# Substitutions in a nanobody against ParE

The target is the plasmid stabilization system protein ParE from Flavobacterium.

Target sequence: MRKLVLTTLARENLKDVFEFIEAEFGVNSRVKFANKVSKSLNLIVKNPELFPKSELNIRIHKCVITKQSTLYYTYTIKEIKVLSVFDTRQNPSKIKKFI

Starting nanobody, numbered sequentially along the chain: QVQLVESGGGLVQAGGSLRLSCAVSGRTSSDDGYGWFRQAPGKEREFVATISSFAGIILYADSVKGRFTISRDTAKNMVFLQMNSLKIEDTALYYCAVSRVEFELGMNSAEDFDYWGQGTQVTVSS

This is the structural model for those sequences.
């Protein structure tokens, strides 16, 4: 089983998205989003080739979590590294630090 | 410092269920990760399930997915593992663990967990 690692950026991205969703749509929506993230990560760990490669960088895969949120990752034989999470509803200045 | 005390292990027939509990005490953080790991005799400690504090993100080992459920009671500072449809292969010493989140910390590797309980034995008989 490959080790799953979240970069500091990815963790900050997720934290920001969770805080945004909870503030705008409530705790139930945040919990529902967390479940979708968990499902996506479990699928990636099982088969990292499951999701398509990014158009910008063929070494990076993208996993659409919701219509608004996408998770970017790379992998090796030993690990899966979640690089960032992008949500279209966030402040544009925050998304400028996307990868 | 964090202290972890597991309970709920025991002897159960194959196909049965058990619920493990882990009481977490001491200083905790919204960035902590919690996990269950297990070790069978003569084998290395292996990942079972993890749940993060900040978002409730959950990972399962393939061998337990669909049968085991990790959960938290944040108010009581408890972590649980509901184990259903138990198999003989699930026989092991089960550990609760806490990961202090650092940069690039993994969620499914024992090496990234800083505090461990003493373990609770689960024995599945045929």
């Amino acid at each position: 089983m490959r080790k799953l690692v979240l970069t500091t950026l990815a963790r900050e991205n997720l934290k920001d998205v969770f805080e945004f969703i909870e503030a705008e749509f409530g705790v139930n929506s945040r919990v529902k989003f967390a479940n979708k993230v968990s499902k996506s990560l479990n699928l990636i760990v099982k088969n990292p080739e499951l999701f398509p490669k990014s158009e910008l960088n063929i070494r990076i895969h993208k996993c659409v979590i919701t219509k608004q949120s996408t998770l970017y990752y790379t992998y090796t034989i030993k690990e899966i590294k979640v690089l960032s999470v992008f949500d279209t509803r966030q402040n544009p200045s925050k998304i400028k630090k996307f990868i | 410092q964090v202290q972890l005390v597991e309970s709920g292990g025991g002897l159960v027939q194959a196909g049965g269920s058990l619920r493990l509990s882990c009481a977490v005490s001491g200083r905790t953080s919204s960035d902590d990760g919690y996990g269950w790991f297990r070790q069978a005799p003569g084998k290395e400690r292996e990942f079972v399930a993890t749940i993060s504090s900040f978002a409730g993100i959950i990972l399962y080992a393939d061998s337990v997915k669909g049968r085991f459920t990790i959960s938290r009671d944040t108010a009581k500072n408890m972590v649980f593992l509901q184990m259903n449809s138990l198999k003989i292969e699930d026989t092991a010493l089960y550990y609760c663990a806490v990961s202090r989140v650092e940069f690039e910390l993994g969620m499914n590797s024992a090496e990234d967990f800083d505090y461990w309980g003493q373990g609770t034995q689960v024995t599945v008989s045929s």

All structures and binding outcomes here are computed predictions, and none has been measured in an experiment.

## Round 1: Leu105Arg

What happens when arginine replaces Leu105 in the binder's CDR3?

Result: The variant ranks higher and becomes the working design. Both side chains only graze target Leu4, Val5 and Leu6, so the contacts do not explain the gain. A charged residue may simply suit this peripheral position better than a hydrophobic one.

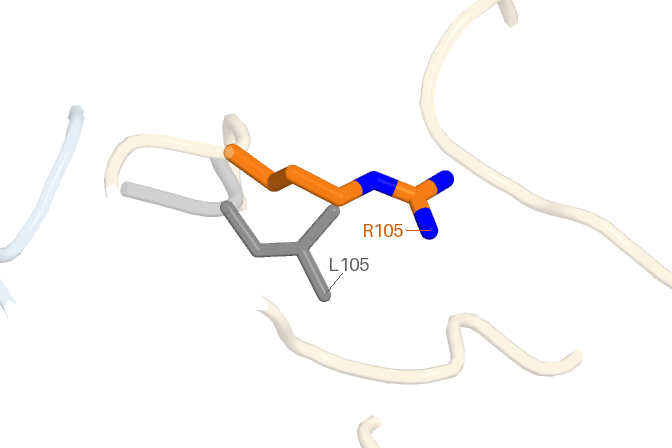
Leu105Arg, with the old side chain gray and the new one orange; target residues, blue in close-ups, are too distant to appear here. The close-ups each come from a single predicted structure, whose polar contacts are dashed; the description keeps to bonds found in a majority of the models.

## Round 2: Leu59His

How does histidine fare in place of Leu59 in CDR2?

Result: It is predicted to bind far more weakly, and leucine stays. Leu59 rests against target Leu4, Leu41 and Asn42, whereas the variant cannot be placed reliably on the target. A polar ring probably suits the two target leucines poorly.

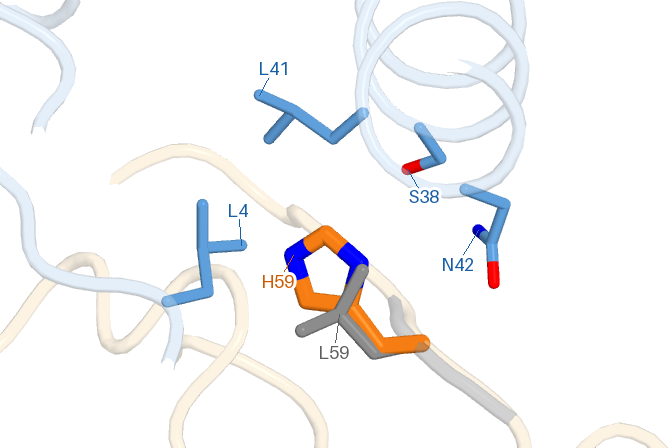
Leu59His laid onto the earlier design's pose, beside target Leu4, Ser38, Leu41 and Asn42.

## Round 3: Ile57Asn/Leu59Phe

What follows from putting asparagine at binder position 57 and phenylalanine at 59?

Result: The pair ranks far lower and is dropped. In the working design, Ile57 meets target Phe18 and Val37, and Leu59 meets target Leu4, Leu41 and Asn42. The variant has no dependable pose. Added polarity at 57, added bulk at 59 or both could disturb these largely hydrophobic contacts.

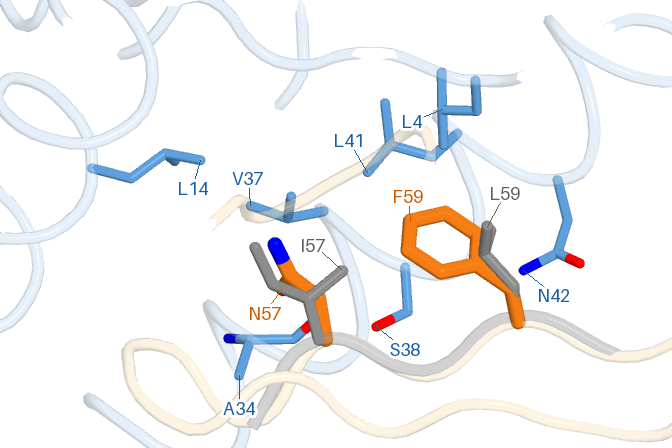
Ile57Asn/Leu59Phe overlaid on the earlier pose, with target residues including Leu4, Val37, Leu41 and Asn42.

## Round 4: Glu102Arg/Glu104Gly

How does the design respond when two CDR3 glutamates become arginine and glycine?

Result: It ranks lower, so both glutamates remain. Binder Glu104 lies against target Val5 and forms a salt bridge with target Lys81, while glycine only brushes target Lys3 and Val5. Position 102 loses a faint contact with target Arg11. The lost bridge or repulsion between the arginines might be responsible.

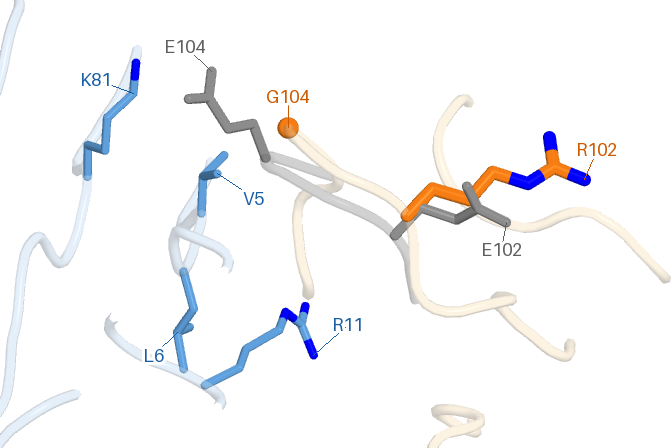
Glu102Arg/Glu104Gly with target Val5, Leu6, Arg11 and Lys81.

## Round 5: Ile58Thr

What does threonine do in place of Ile58 in CDR2?

Result: The substitution is predicted to be helpful and is carried forward. Either residue hydrogen-bonds through its backbone to target Ser38 and Asn42. Elsewhere, binder Met107 gains contact with target Leu4, and binder Leu59 loses target Leu41. Threonine keeps the branched shape of isoleucine and may better suit these polar neighbors.

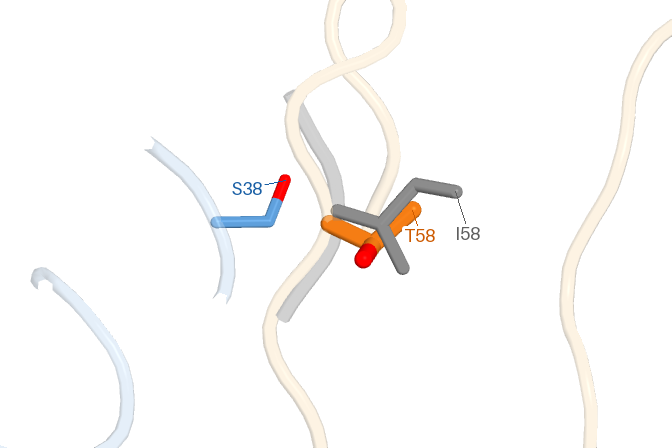
Ile58Thr beside target Ser38.

## Round 6: Asp31Thr

What is the effect of exchanging Asp31 in CDR1 for threonine?

Result: Predicted binding is much weaker, and aspartate is retained. Asp31 forms salt bridges with Arg11 and Lys15 on a target helix, while threonine makes no lasting contact. Binder Glu104 picks up target Arg11, and binder Met107 loses target Leu6. Removing a negative charge beside two basic residues is the likely cost.

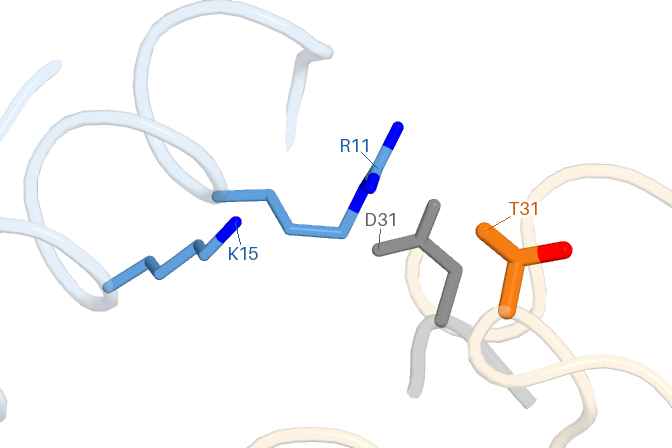
Asp31Thr with target Arg11 and Lys15.

## Round 7: Phe103Ala/Asn108Tyr

Where does a CDR3 with alanine at 103 and tyrosine at 108 rank?

Result: It ranks far lower, and neither substitution is kept. Binder Asn108 hydrogen-bonds to the backbone of target Arg2 and Leu4 and leans on target Lys3. Tyrosine trades all this for contact with Leu4, and binder Ser109 also loses Lys3. Position 103 is marginal to the interface either way, so the lost hydrogen bonds seem the likelier cause, though the pair does not isolate them.

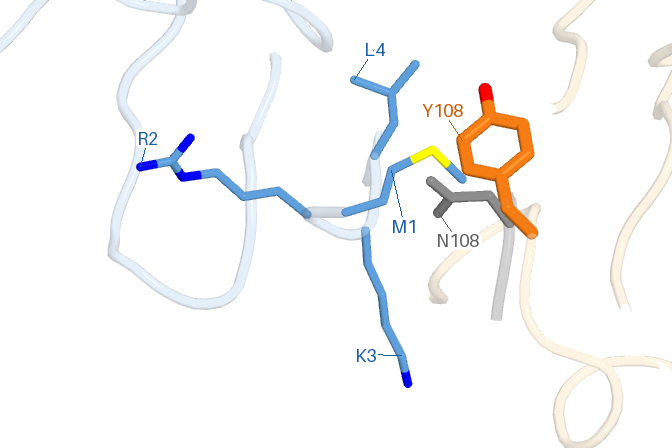
Asn108Tyr with target Met1, Arg2, Lys3 and Leu4.

## Round 8: Phe54Leu/Phe103Pro

What if Phe54 in CDR2 becomes leucine and Phe103 in CDR3 becomes proline?

Result: The variant is predicted to bind more tightly, and both substitutions join the working design. Leu54 keeps target Arg11 and Lys15 but gives up Leu14. Position 103 shifts from grazing target Arg11 to grazing Thr8. Binder Asp31 loses its bridge to target Lys15, and binder Met107 its packing against target Leu4. These losses do not explain the gain, although proline might stiffen the loop usefully.

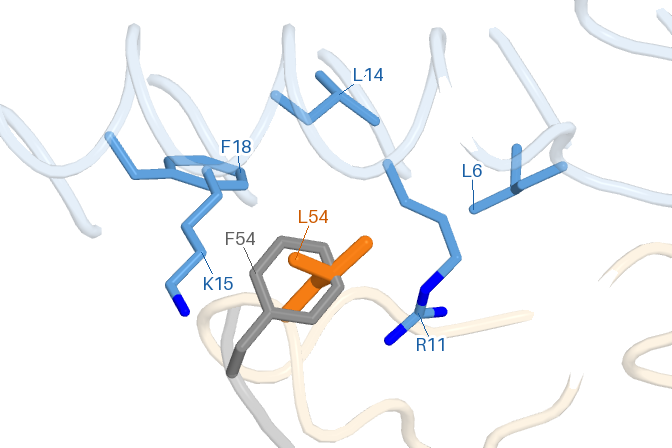
Phe54Leu with target Leu6, Arg11, Leu14, Lys15 and Phe18.

## Round 9: Leu54Ile/Met107Tyr

How do isoleucine at binder position 54 and tyrosine at 107 compare with the working design?

Result: Together they are predicted to be very harmful and are discarded. Ile54 adds target Leu14 and Phe18 to leucine's contacts, and binder Asp31 regains its bridge to target Lys15. Like methionine, Tyr107 bonds backbone to backbone with target Leu4 and rests on target Leu6. The contacts leave the drop unexplained.

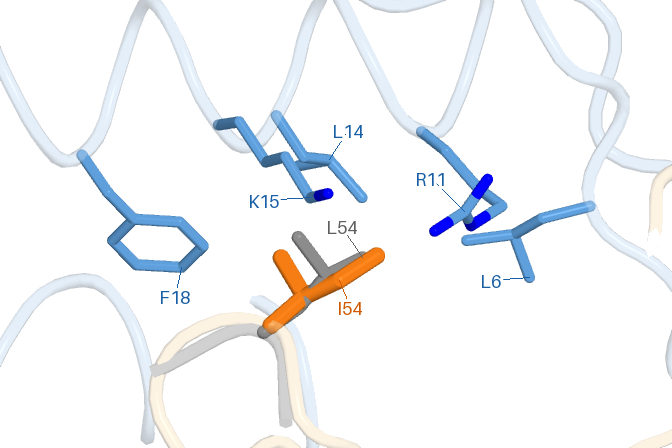
Leu54Ile among target Leu6, Arg11, Leu14, Lys15 and Phe18.

## Round 10: Leu54Phe/Asp112Thr

What comes of returning phenylalanine to binder position 54 while Asp112 in CDR3 becomes threonine?

Result: The design ranks lower, so Leu54 and Asp112 stay. Phe54 adds target Leu14 and Phe18, and binder Asp31 gains bridges to target Arg11 and Lys15. However, Asp112's salt bridge to target Lys3 disappears, with no steady contact from threonine. That loss may matter, but either substitution could contribute.

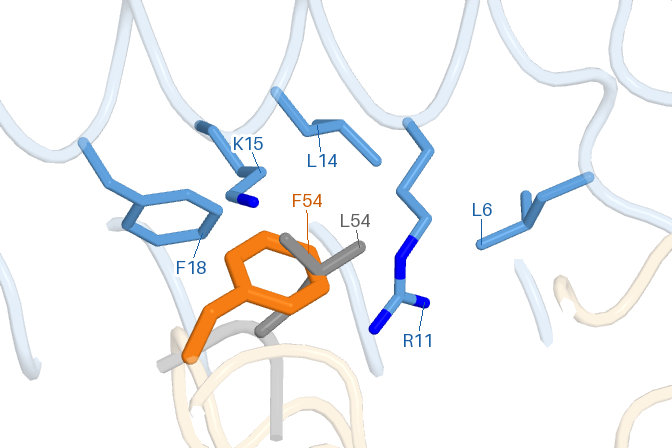
Leu54Phe near target Leu6, Arg11, Leu14, Lys15 and Phe18.

## Round 11: Ser99Gln/Glu104Gly

How does glycine at 104 fare when its CDR3 partner is glutamine at 99?

Result: This pair ranks higher, and both are adopted. Neither residue at 99 has a stable target contact. Position 104 exchanges its salt bridge to target Lys81 for a backbone hydrogen bond to target Lys3, perhaps allowed by glycine's flexibility. Glu104Gly also appears in the lower-ranked round 4, so the partner substitution or the surrounding design seems to matter.

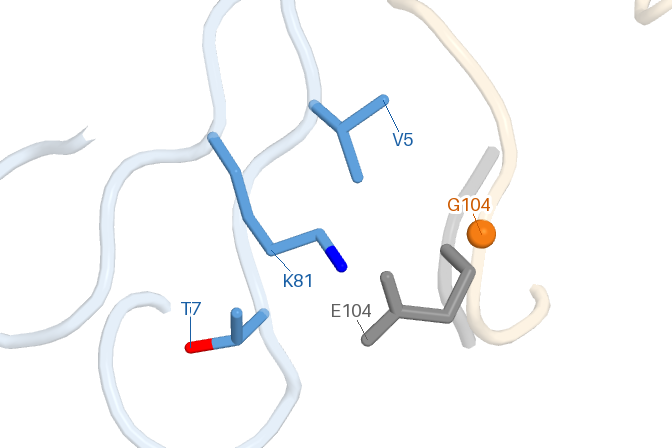
Glu104Gly with target Val5, Thr7 and Lys81.

## Round 12: Ile57Ala/Leu59Pro

What do alanine at 57 and proline at 59 do in CDR2?

Result: They are predicted to weaken binding greatly and are not kept. Ile57 covers target Phe18 and Val37, and Leu59 now contacts target Met1, Leu4, Asn42 and Val45. The variant yields no trustworthy pose. Plausibly, alanine offers too little hydrophobic surface, or proline distorts the backbone between binder Thr58 and Tyr60, which both bond to target Asn42.

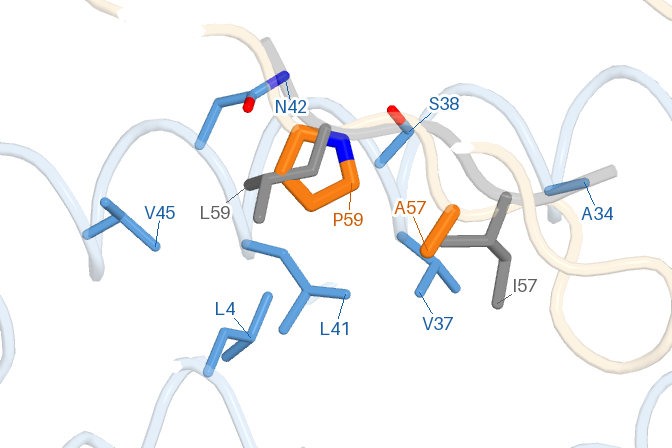
Ile57Ala/Leu59Pro superimposed on the earlier pose, with target residues including Leu4, Val37, Asn42 and Val45.

## Round 13: Ser109Asp

Does aspartate in place of Ser109 in CDR3 alter the ranking?

Result: It is predicted to be harmless but brings no gain, and serine stays. Both residues lie against target Lys3, while binder Leu59 loses target Met1 in the variant. No salt bridge appears, so an acid placed beside a lysine does not guarantee a charge pair.

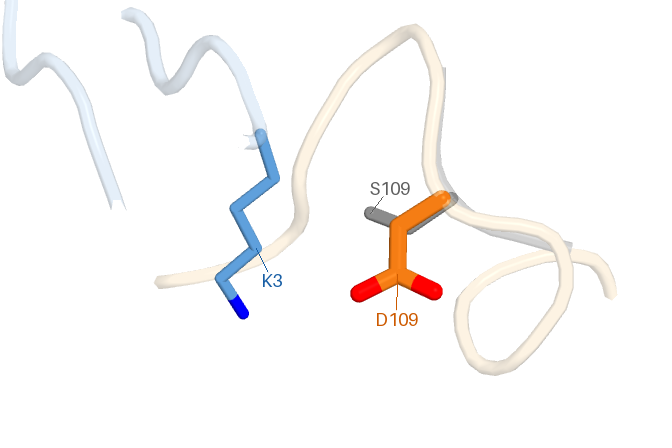
Ser109Asp beside target Lys3.

## Round 14: Leu54Ile/Ser109Met

What happens when isoleucine at binder position 54 accompanies methionine at 109?

Result: The variant ranks far lower and is set aside. Ile54 keeps target Arg11 and swaps Lys15 for Phe18. Met109 leaves target Lys3 to contact Leu4 and Leu6, bonding backbone to backbone with Leu4. Meanwhile, binder Gly104 loses its hydrogen bond to target Lys3, and binder Leu59 and Met107 lose target Met1 and Leu6, respectively. This suggests an unfavorable CDR3 rearrangement, though Ile54, shared with round 9, could also be responsible.

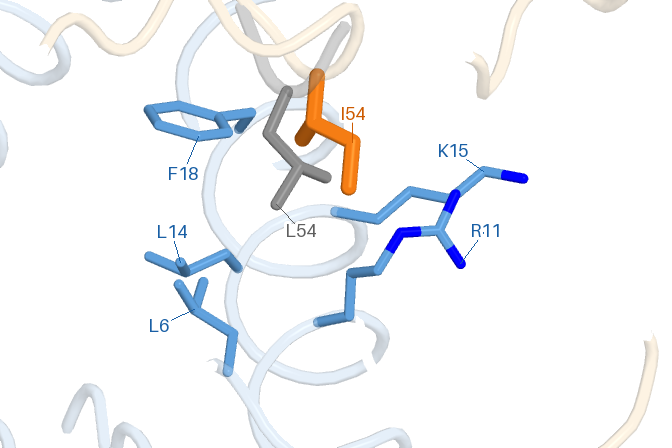
Leu54Ile with target Leu6, Arg11, Leu14, Lys15 and Phe18.

## Round 15: Gly56Phe/Leu59Phe

How does CDR2 respond to phenylalanines at both 56 and 59?

Result: Binding is predicted to be far weaker, leaving the working design unchanged. Position 56 goes from skimming target Ser38 to skimming target Arg30. Phe59 keeps leucine's partners, and binder Met107 gains packing with target Leu4, but binder Thr58 loses its backbone hydrogen bond to target Asn42. The extra bulk may shift CDR2 against the helix.

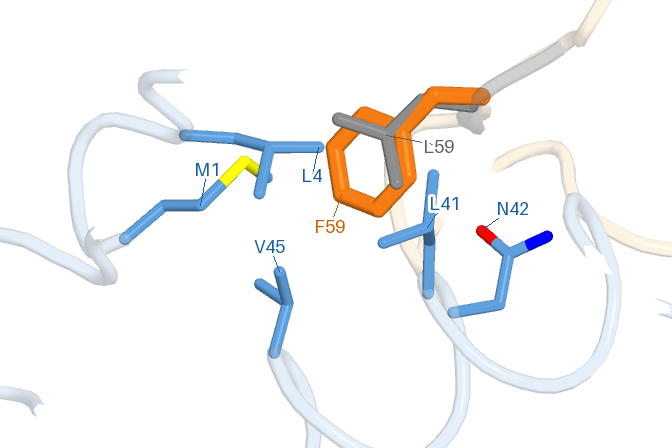
Leu59Phe with target Met1, Leu4, Leu41, Asn42 and Val45.

## Round 16: Gly56Leu

What does leucine alone do at binder position 56?

Result: It is predicted to be harmful, so glycine remains. Both residues make only glancing contact with target Ser38, which does not account for the difference. The loop may need a backbone shape that glycine adopts more easily.

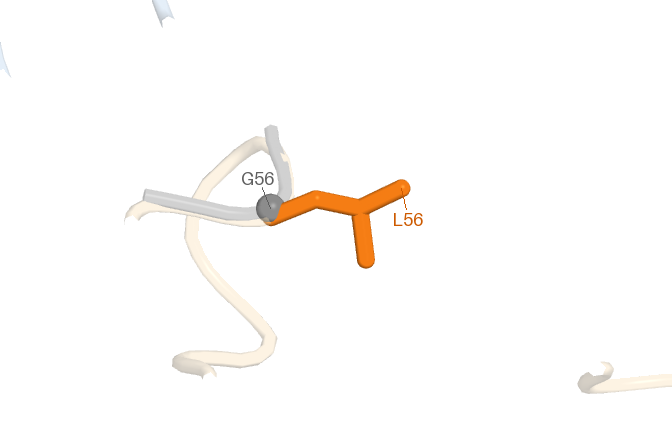
Gly56Leu, with no target residue near enough to be drawn.

## Round 17: Leu59Phe

How does phenylalanine at binder position 59 rank on its own?

Result: It ranks lower and is not adopted. The ring adds target Leu41 to leucine's contacts, and binder Met107 gains packing with target Leu4. Binder Thr58 again loses its bond to target Asn42, suggesting that the ring fits at its neighbor's expense. The drop is smaller than in round 15, implying that Gly56Phe adds harm there.

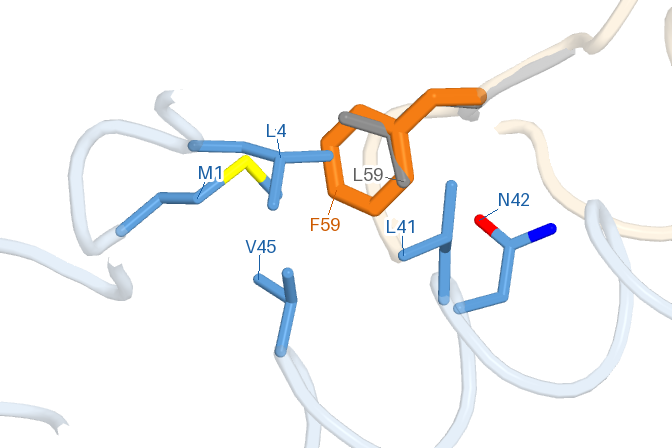
Leu59Phe among target Met1, Leu4, Leu41, Asn42 and Val45.

## Round 18: Leu59Ile/Asn108Glu

What is the outcome with isoleucine at binder position 59 and glutamate at 108?

Result: The pair ranks far lower and is dropped. Ile59 keeps target Leu4 and gains Leu41 but loses Met1, Asn42 and Val45. Glu108 only brushes target Arg2, Leu4 and Val45, without asparagine's hydrogen bonds, perhaps because a carboxylate cannot donate one. Binder Gly104 and Met107 also lose target Lys3 and Leu6, respectively. The two substitutions' shares cannot be separated.

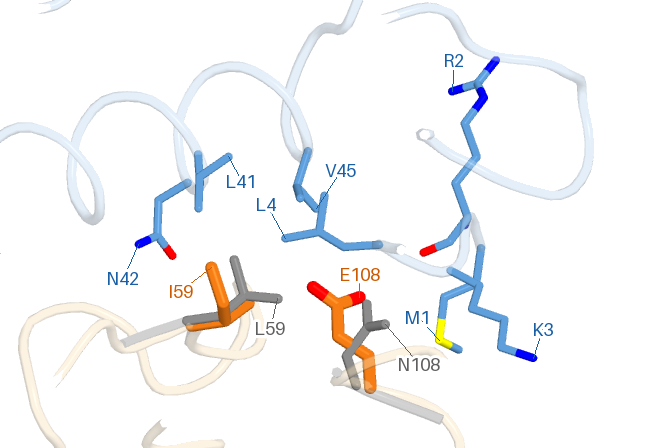
Leu59Ile/Asn108Glu with target residues including Arg2, Lys3, Leu4, Leu41 and Val45.

## Round 19: Ala55Trp

What happens when tryptophan replaces Ala55 in CDR2?

Result: The ranking is about the same, and alanine stays. Alanine touches target Phe18, while tryptophan also reaches target Lys15, Glu19 and Arg30. Binder Leu54, however, loses target Arg11 and Lys15, so the gains and losses may cancel.

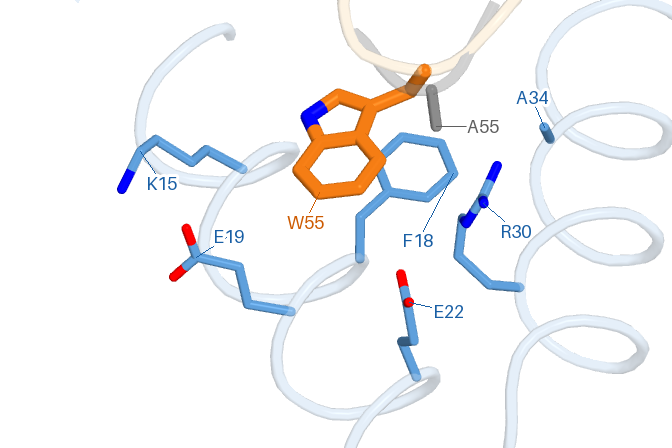
Ala55Trp with target Lys15, Phe18, Glu19, Glu22, Arg30 and Ala34.

## The final design

The best design is the one from round 11, carrying Phe54Leu/Ile58Thr/Ser99Gln/Phe103Pro/Glu104Gly/Leu105Arg. It ranks far higher than the starting nanobody, and its interface is predicted with confidence.

Final sequence: QVQLVESGGGLVQAGGSLRLSCAVSGRTSSDDGYGWFRQAPGKEREFVATISSLAGITLYADSVKGRFTISRDTAKNMVFLQMNSLKIEDTALYYCAVQRVEPGRGMNSAEDFDYWGQGTQVTVSS

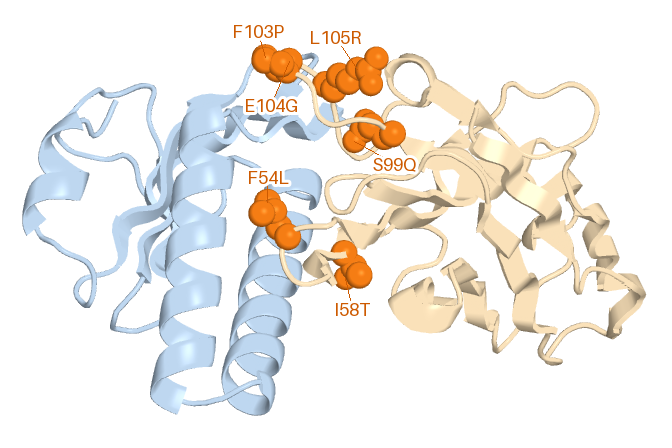
The whole final complex, with the target pale blue, the binder pale orange and the side chains that differ from the start shown as orange spheres.

## What ParE wants from a binder

In CDR2, the predictions favor medium-sized aliphatic side chains: Ile57 against target Phe18 and Val37, and Leu59 against target Met1, Leu4, Asn42 and Val45. Histidine and phenylalanine each rank lower at 59, while the evidence for Ile57 comes only from paired substitutions. The backbones of binder Thr58 and Tyr60 bond to target Asn42, with threonine preferred to isoleucine at 58. Glycine is favored at 56 and, less certainly, leucine at 54.

In CDR3, the favored designs hold the target's N-terminal strand through the backbones of Gly104 and Met107 and the small amide of Asn108. They also keep acids near basic target residues: Asp112 by Lys3 and, with more direct evidence, CDR1's Asp31 near Arg11 and Lys15, although its bridges are absent from the final model. At the rim, arginine is preferred to leucine at 105.

The predictions argue against polar or aromatic residues at binder position 59, bulk at 56, removing the charge at 31 and giving up Asn108's hydrogen bonds. Tryptophan at 55 and aspartate at 109 are tolerated without benefit, and touching more of the target does not by itself bring tighter predicted binding.